Notebook: a nanobody against a serine hydrolase family protein

The target is a serine hydrolase family protein from Geomicrobium, and the sequence used may be one domain of it. Enzymes of this family typically use a reactive serine to cleave their substrates.

Target sequence: MTKQVLFIHSAGPQNAHEGSDALKGSLVQQLGNDYEWMAPPMPFPEDPKYAQWKAVLDESFASMHDGVVLIGHSLGGSVLLKYLSEEKCHVSISALCLIASPFWGVADWRREDFVLCEDFGTRLPTIPHMYFYQSKDDDQVPDTHMVYYAEKIRSLNPRLLSGKDHLFQDGLPELVTDLKQLQ

The site is mostly loops, with a few helix residues (Leu75, Thr144, His145 and Tyr148). It mixes greasy and aromatic side chains, such as Pro102, Trp104, Trp109 and Val141, with acidic ones, such as Asp108, Asp138 and Asp139.

The binder is a nanobody, numbered sequentially along the chain shown, which contacts targets mainly through three loops: CDR1, CDR2 and CDR3. The model finds no reliable placement for the starting design on the target.

Starting binder: QVQLVESGGGSVQAGGSLRLSCAASGQTSSIGGMGWFRQAPGKEREGVAALRTWFGATYYADSVKGRFTVSLDNAKNTVYLQMNSLKPEDTALYYCAAARRSGESLFDPDKYDYWGQGTQVTVSA

Co-folded model of the target and the binder:
């Protein structure tokens, strides 16, 4: 039985080997044919606005079935969480995988349209498996952002890694293992 | 590396506008943050406006918020600072800076790897 995956890429250009391209390709290859992938190109990735990305999420979720796996890289994870905390989701989500996603509203991480409400953790739908993957050597998003998320989402499973930078260009086998263990 | 060249400085009357440009060249794909700093005579260099290039997030010093706008043109690898409603206290040498790491703070000059030579802005009463 094929599981659906919705993958939301990072901000910035998504050409070959840019942004989330290498990470997505590696995950598609390693997860294999048991997964049906949707990875929509998000609008204006070099100047992202939440409202525009939300509109694509509305369309994407309209075509999903119960048991979808959500994967968000960097800004894509931040946007998925905001969407899930603010919108009604009419499908069940079997797993949520967040990869190096910024926690907006702390220090000088200011973009009002990406900021989560104070109680966003209590507004999320029930998701039985939630993971956050962070590399200690990430030079774009400090690993403190994973801590901020873990304080708000009690069921979050943090995975602190090293040597992956921000883009995870050599892949993320830990995510593959986590998802395959749910089968 | 990265080379940064500022332009657009000059003299203007109070209430006027100027637009600064910072053209980036070299290995610009490694840049996670860009910012504008300024230094008036006898004062320390201070952050004015900055952006996280990967996220489109912008940040402004309280003294310029609502008057200045920072933006990025990715096609030209150029960062702009639109300065409106200029005041005499905005008079300073303005520097463009770029950082590979965008970390927790964009207004710490010690976190920036590359600097332009500066462009003078003078606002007369």
């Amino acid at each position: 039985m094929t599981k659906q995956v919705l993958f939301i890429h990072s901000a910035g250009p998504q050409n070959a080997h840019e942004g989330s391209d290498a990470l997505k390709g590696s995950l598609v290859q390693q997860l294999g044919n048991d997964y049906e992938w949707m990875a929509p190109p998000m609008p204006f990735p070099e100047d992202p606005k939440y409202a525009q990305w939300k509109a694509v999420l509305d369309e994407s979720f309209a075509s999903m079935h119960d048991g979808v796996v959500l994967i968000g890289h960097s800004l894509g994870g931040s946007v998925l969480l905001k969407y899930l905390s603010e919108e009604k989701c009419h499908v069940s989500i079997s797993a949520l995988c967040l990869i190096a996603s910024p926690f907006w509203g702390v220090a000088d991480w200011r973009r009002e349209d990406f900021v989560l409400c104070e109680d966003f953790g209590t507004r999320l739908p029930t998701i039985p498996h939630m993971y956050f993957y962070q590399s200690k050597d990430d030079d774009q998003v400090p690993d403190t952002h994973m801590v901020y998320y873990a304080e708000k989402i009690r069921s979050l499973n943090p995975r602190l890694l090293s040597g992956k930078d921000h883009l995870f260009q050599d892949g993320l086998p830990e995510l593959v293992t986590d998802l395959k263990q749910l089968q | 590396q990265v080379q940064l060249v500022e332009s657009g400085g000059g003299s203007v009357q109070a209430g006027g506008s100027l637009r600064l440009s910072c053209a980036a060249s070299g290995q610009t794909s490694s840049i996670g943050g860009m910012g504008w700093f300024r230094q008036a005579p006898g004062k320390e260099r201070e952050g004015v406006a900055a952006l996280r290039t990967w996220f489109g997030a912008t940040y402004y010093a309280d003294s310029v918020k609502g008057r200045f706008t920072v933006s990025l043109d990715n096609a030209k690898n150029t960062v702009y600072l639109q300065m409106n409603s200029l005041k005499p206290e905005d008079t300073a040498l303005y520097y463009c800076a770029a950082a590979r790491r965008s970390g927790e703070s964009l207004f710490d000059p010690d976190k920036y790897d590359y600097w332009g030579q500066g462009t003078q802005v003078t606002v007369s009463a």

The complexes and the outcomes below are all computed, not measured: plausible predictions from a structural model that no experiment has checked. Each variant is compared with the current lead, the best design up to that point.

Variant 1. The mutation is Arg101Lys, in CDR3. Status of Arg101Lys: predicted affinity improved over the starting design. With no trusted placement beforehand, there are no old contacts to compare. In the new model, Lys101 lies against the target's Asp139. Opposite charges probably help here, but arginine is positive too, so charge does not explain the preference. Arg101Lys is carried forward.

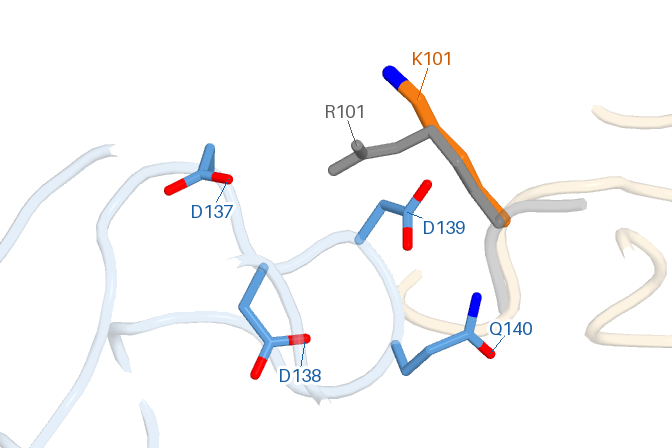
Close-up of Arg101Lys, with the old side chain in gray, the new one in orange and target residues, including Asp138, Asp139 and Gln140, in blue. Here and below, any dashes link polar atoms that lie close in one sampled model; the text goes by what most predictions agree on, which may be fewer bonds.

Variant 2. The mutations are Phe55Val in CDR2 and Ser102Tyr in CDR3. The double variant's affinity probably sinks far below the current lead. In the lead, Phe55 nestles among the target's Pro102, Trp104, Trp109 and Val141. Ser102 pairs backbone to backbone with Asp139, and its side chain hydrogen-bonds to the backbone of Gln140. With both changes, the model loses its reliable placement. Valine is smaller and not aromatic, which may cost contact, but the two effects cannot be separated. The lead stands.

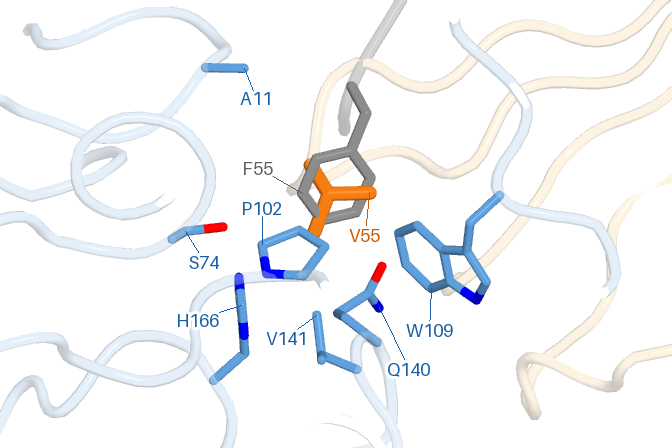
Close-up of Phe55Val, with target residues including Pro102, Trp109 and Val141.

Variant 3. The mutation is Phe55Met, in CDR2. If Phe55Met is tested, it should come out far behind the current lead. The phenylalanine's contacts with the target's Pro102, Trp104, Trp109 and Val141 give way to an interface the model cannot place with confidence. Methionine is greasy and fairly large, so the likely shortfall is its lack of an aromatic ring. The lead is unchanged.

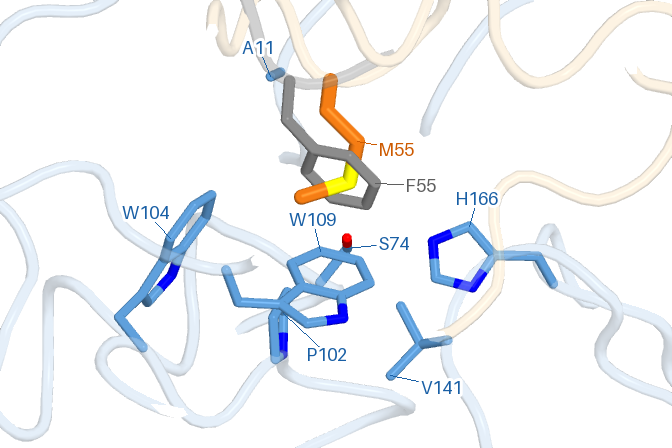
Close-up of Phe55Met, with target residues including Pro102, Trp104, Trp109 and Val141.

Variant 4. The mutation is Gly32Asp, in CDR1. Predicted affinity for the target after Gly32Asp: greatly reduced. Gly32 makes only slight contact with the target's Gln140, yet the aspartate leaves the complex without a dependable pose. A likely reason is the new negative charge, brought close to a stretch of the target that already holds Asp138 and Asp139. The mutation is dropped.

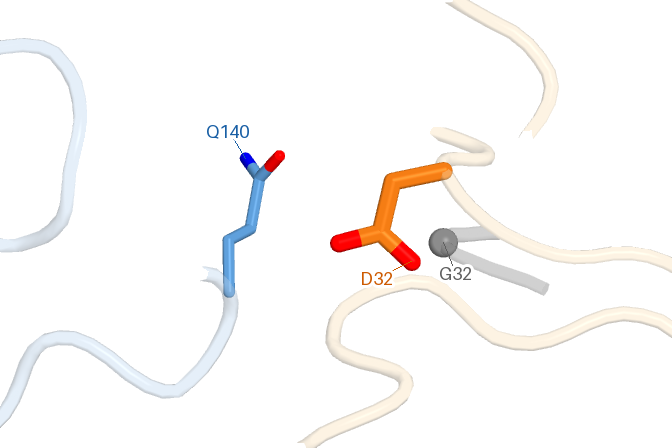
Close-up of Gly32Asp, with the target's Gln140.

Variant 5. The mutations are Gly32Ser in CDR1 and Trp54Leu in CDR2. For the binder in complex with the target, the double variant is predicted to be a strongly affinity-enhancing change. Ser32 lightly meets the target's Asp139 and Gln140. Trp54 had hydrogen-bonded to Gln140 and rested on Gln140 and Leu167; Leu54 sits against Ala11 and Gln140 instead. Nearby, Phe55 gains contact with Leu75 and a backbone hydrogen bond to Arg111, while the side chain of Tyr59 gains one to the backbone of Arg110. Arg100 loses a backbone hydrogen bond to Gln140. The smaller Leu54 may let its neighbors settle better, though the pair shares the credit. Both mutations enter the lead.

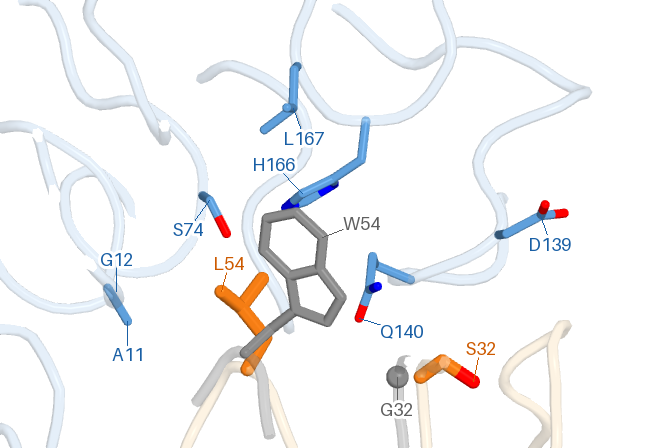
Close-up of Trp54Leu and Gly32Ser, with target residues including Ala11, Asp139, Gln140 and Leu167.

Variant 6. The mutations are Ser32Tyr in CDR1 and Tyr59Lys in CDR2. Status of the pair: predicted affinity roughly retained from the current lead. Tyr32 makes fuller contact with the target's Asp139 and Gln140. At 59, the tyrosine's hydrogen bonds to the backbone of Asp108 and Arg110, and its contact with Trp109, are exchanged for a salt bridge between Lys59 and Asp108. Elsewhere, Leu54 loses Ala11 and Phe55 loses Leu75, while Glu104 gains Tyr148. These gains and losses plausibly offset one another. Neither mutation is kept.

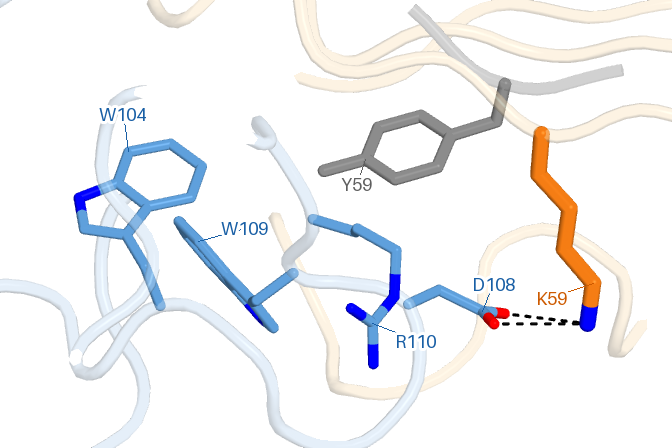
Close-up of Tyr59Lys, with the target's Trp104, Asp108, Trp109 and Arg110.

Variant 7. The mutation is Lys101Arg, in CDR3, which restores the starting residue. The Lys101Arg variant's affinity probably sinks far below the current lead. The arginine still lies against the target's Asp139, so its own contact does not explain the drop. The model does lose support elsewhere: the Arg52 side chain's hydrogen bond to the backbone of Asp108, Phe55's contact with Leu75, and a backbone hydrogen bond from Gly103 to Trp109. Lysine stays.

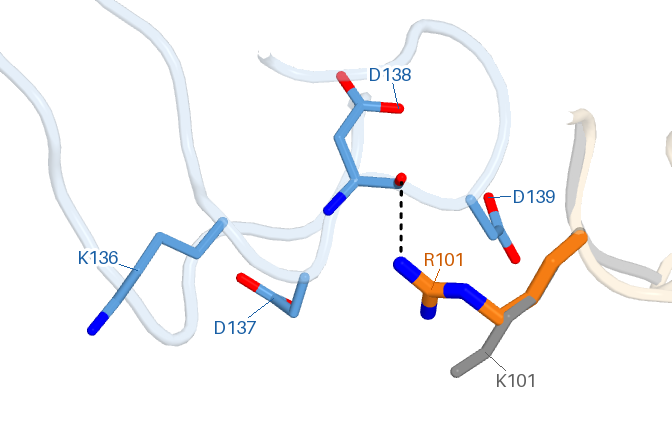
Close-up of Lys101Arg, with target residues including Lys136, Asp138 and Asp139.

Variant 8. The mutation is Gly56Ala, in CDR2. If Gly56Ala is tested, it should come out ahead of the current lead. Gly56 only grazes the target's Arg111; Ala56 also brushes Glu46 and Asp47. A hydrogen bond between Ser105 and Asp108 disappears. The extra methyl group may add a little useful surface, but such light contacts explain the gain only partly. Gly56Ala joins the lead.

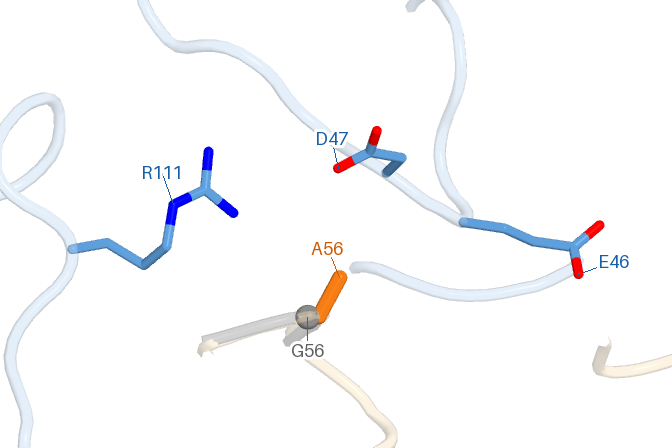
Close-up of Gly56Ala, with the target's Glu46, Asp47 and Arg111.

Variant 9. The mutation is Phe55Trp, in CDR2. Predicted affinity for the target after Phe55Trp: reduced. Trp55 keeps every contact Phe55 had, with the target's Leu75, Pro102, Trp104, Trp109 and Val141 and the backbone hydrogen bond to Arg111, and adds Gln140. Away from the mutation, the binder's Asn74 loses a hydrogen bond to Glu46. The tryptophan is probably a little too bulky for this spot, even though it is aromatic. Phenylalanine stays.

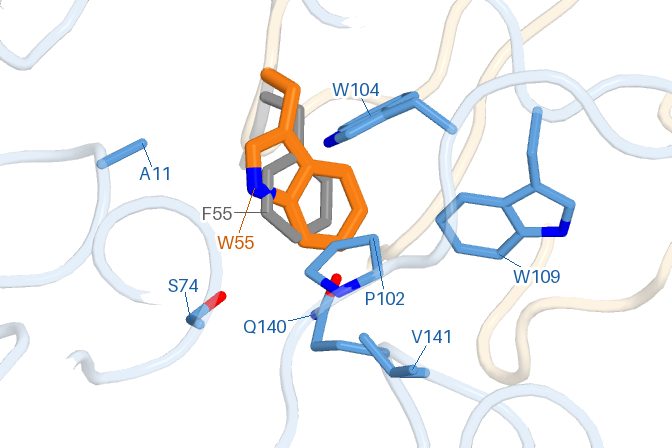
Close-up of Phe55Trp, with target residues including Pro102, Trp104, Trp109, Gln140 and Val141.

Variant 10. The mutations are Phe55Leu in CDR2, and Ser105Pro and Leu106Pro in CDR3. For the binder in complex with the target, the triple variant is predicted to be a strongly affinity-reducing change. Phe55 had its full set of greasy contacts, Ser105 grazed the target's Asp108, and Leu106 both lay against Asp108 and held it by a backbone hydrogen bond. None of this survives in a trustworthy pose. Losing the ring and stiffening CDR3 with two prolines could each do harm; the trial cannot say which matters more. The lead stands.

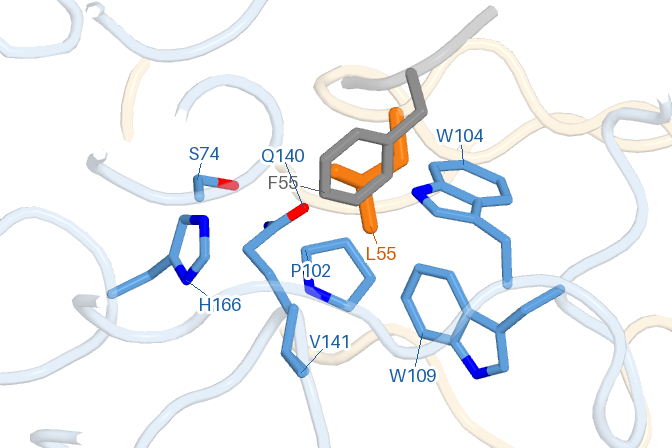
Close-up of Phe55Leu, with target residues including Pro102, Trp104, Trp109 and Val141.

Variant 11. The mutations are Leu54Met and Ala57Ser in CDR2, and Lys101Arg in CDR3. Status of the trio: predicted affinity diminished versus the current lead. Met54 keeps the target's Gln140 but trades Ala11 for His166. Ser57 holds the same neighbors as Ala57, Trp104 and Arg111, and Arg101 still meets Asp139. Arg52 and Tyr59 each lose a side-chain hydrogen bond to the backbone of Asp108. Lys101Arg was unfavorable alone, so it may contribute here, but the shares of the three cannot be divided. None is kept.

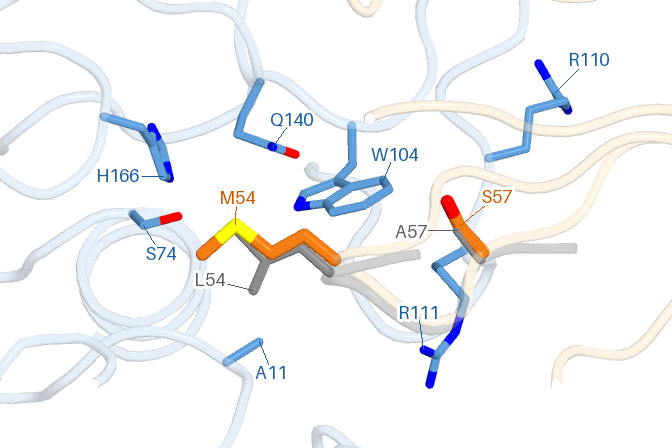
Close-up of Leu54Met and Ala57Ser, with target residues including Ala11, Trp104, Arg111, Gln140 and His166.

Variant 12. The mutation is Leu54Val, in CDR2. The Leu54Val variant's affinity probably sinks below the current lead. Leucine sits firmly against the target's Ala11 and Gln140; valine only skims them, along with Gly12. Ser32 gains contact with Gln140 and Ser105 a hydrogen bond to Asp108, apparently without making up the difference. The shorter side chain probably fills the space less well. Leucine stays.

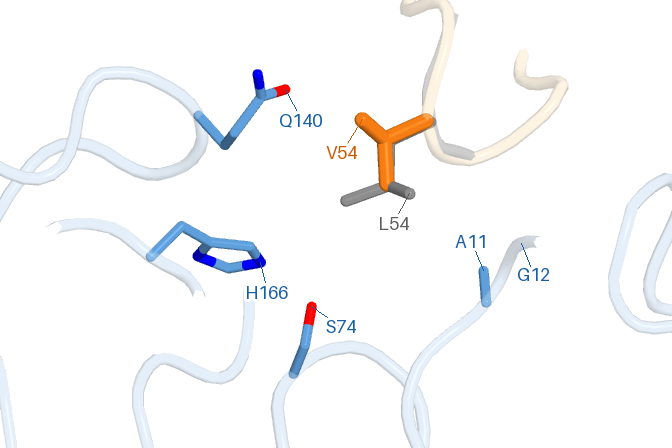
Close-up of Leu54Val, with target residues including Ala11, Gly12 and Gln140.

Variant 13. The mutations are Ser32Asn in CDR1, and Leu54Trp and Phe55Trp in CDR2. If this triple variant is tested, it should come out far behind the current lead. The light touch of Ser32 on the target's Asp139 and Gln140, the seat of Leu54 on Ala11 and Gln140, and the broad contacts of Phe55 are all replaced by a pose the model does not trust. Two adjacent tryptophans are probably too much bulk, though the part played by Asn32 is unknown. The lead is unchanged.

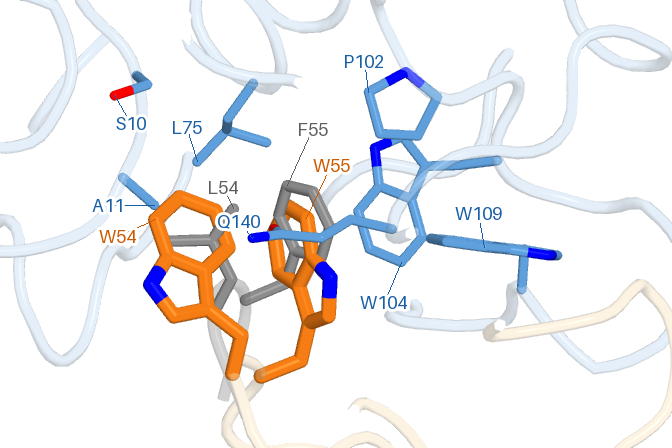
Close-up of Phe55Trp and Leu54Trp, with target residues including Ala11, Leu75, Trp104, Trp109 and Gln140.

Variant 14. The mutation is Ser30Glu, in CDR1. Predicted affinity for the target after Ser30Glu: about unchanged. Neither serine nor glutamate makes lasting contact with the target, which fits the flat result. Tyr59 shifts in the model, hydrogen-bonding to the side chain of Asp108 rather than to the backbone of Asp108 and Arg110, and leaving Trp109. Ser30 is retained.

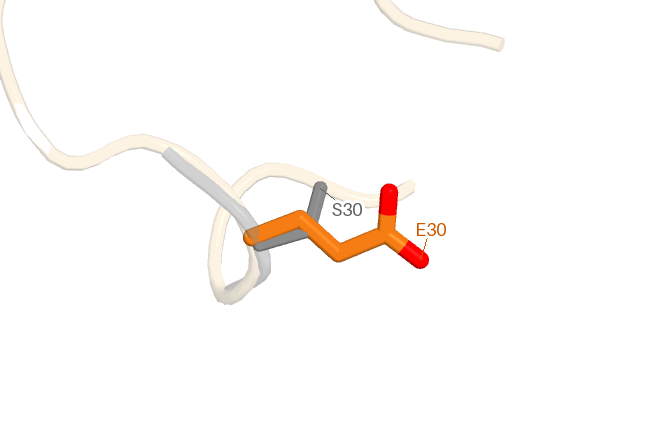
Close-up of Ser30Glu, with no target residue close enough to be drawn.

Variant 15. The mutations are Arg52Leu in CDR2, and Glu104Asp and Pro109Leu in CDR3. For the binder in complex with the target, the triple variant is predicted to be an affinity-enhancing change. Arg52 had hydrogen-bonded to the backbone of Asp108 and lain on Trp109; Leu52 gives up the bond and rests on both Trp104 and Trp109. Asp104 keeps the backbone pairing with Asp108 and the hydrogen bond to Thr144, and adds His145 and Tyr148. Residue 109 has no lasting target contact before or after. Greasy Leu52 probably suits the two tryptophans, but the gain belongs to the trio. All three enter the lead.

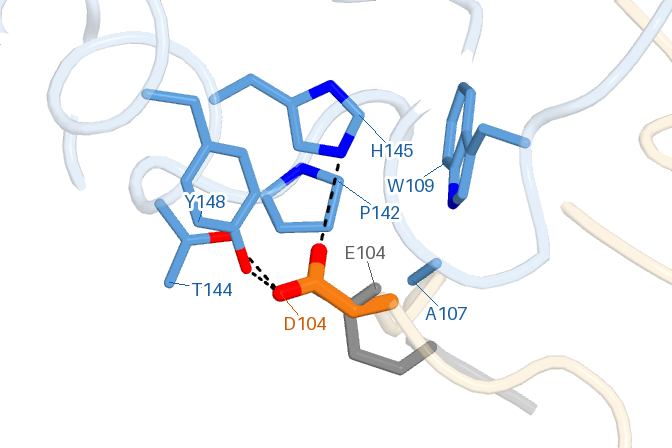
Close-up of Glu104Asp, with target residues including Trp109, Thr144, His145 and Tyr148.

Variant 16. The mutation is Asp104Glu, in CDR3, which undoes one part of the previous change. Status of Asp104Glu: predicted affinity about level with the current lead. Glu104 keeps the backbone pairing with the target's Asp108 and hydrogen bonds to Thr144 and Tyr148, loses the one to His145, and touches Pro142. Both acids can hydrogen-bond here, which probably explains the tie. It also suggests that Glu104Asp contributed little to the preceding gain. Aspartate stays.

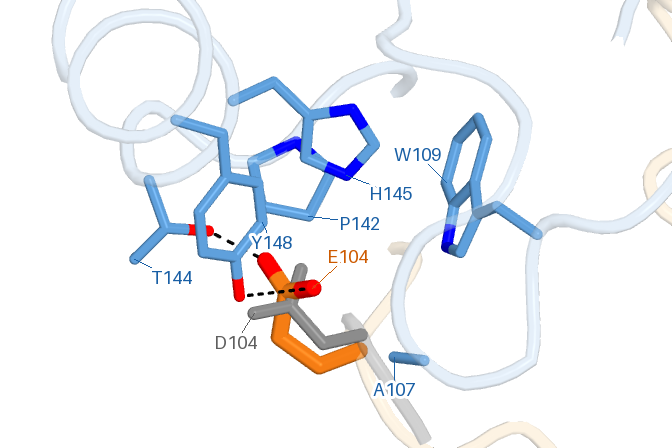
Close-up of Asp104Glu, with target residues including Pro142, Thr144, His145 and Tyr148.

Variant 17. The mutation is Phe55Ala, in CDR2. The Phe55Ala variant's affinity probably sinks far below the current lead. Alanine keeps only Trp109 of the greasy surroundings, losing the target's Leu75, Pro102, Trp104 and Val141, and its backbone hydrogen bond moves from Arg111 to Gln140. Leu52 also leaves Trp104, and Leu54 leaves Ala11. Removing the large aromatic side chain probably strips out much of the greasy contact. Phenylalanine stays.

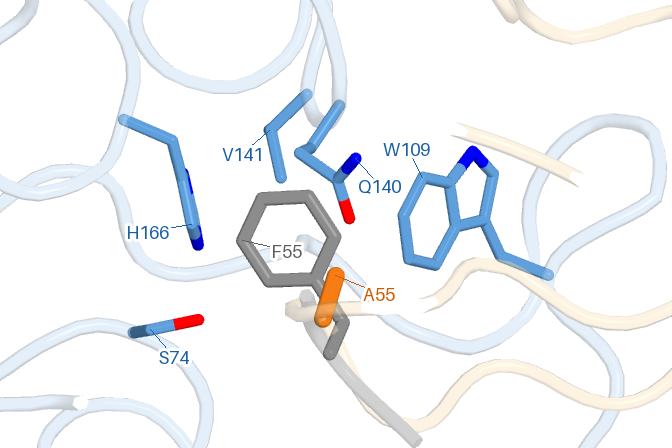
Close-up of Phe55Ala, with the old binder laid onto the new pose and target residues including Trp109, Gln140 and Val141.

The best design overall is therefore the lead set by variant 15. It carries Gly32Ser, Arg52Leu, Trp54Leu, Gly56Ala, Arg101Lys, Glu104Asp and Pro109Leu, and it is predicted to bind far better than the starting design, in a pose the model now trusts.

Final binder: QVQLVESGGGSVQAGGSLRLSCAASGQTSSISGMGWFRQAPGKEREGVAALLTLFAATYYADSVKGRFTVSLDNAKNTVYLQMNSLKPEDTALYYCAAARKSGDSLFDLDKYDYWGQGTQVTVSA

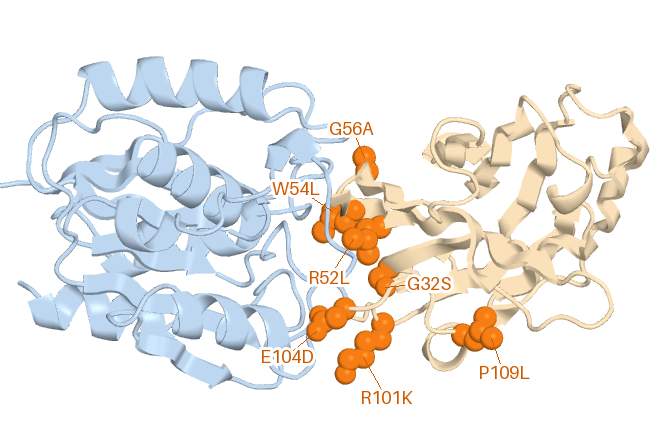
The whole final complex, with the target in pale blue, the binder in pale orange and the side chains that differ from the start as orange spheres.

What this target wants from a binder, as far as the predictions go, is a greasy CDR2 flanked by a polar, well-anchored CDR3. Position 55 is the clearest case. The predictions favor phenylalanine among Leu75, Pro102, Trp104, Trp109 and Val141: alanine and methionine alone fall far behind, tryptophan alone falls less far, and valine and leucine fail in company. Position 54 favors leucine against Ala11 and Gln140. Valine alone is worse, while methionine and a return to tryptophan were tried only alongside other changes. Leucine at 52 seems to suit Trp104 and Trp109, though it was never tested alone.

In CDR3, the predictions favor lysine over arginine at 101, facing Asp139, for reasons the contacts leave open. An acid at 104, aspartate or glutamate, serves Thr144 and Tyr148. Ser102 and Leu106 hold Asp139, Gln140 and Asp108 in the model, and the changes tried there did badly, but always with a change at 55. At 59, tyrosine and lysine both appear able to engage Asp108.

The things to avoid are a negative charge at 32, close to the target's acidic stretch; undersized or oversized side chains at 55; and, more tentatively, prolines at 105 and 106. Small side chains suffice at 32 and 56, where the contacts are light.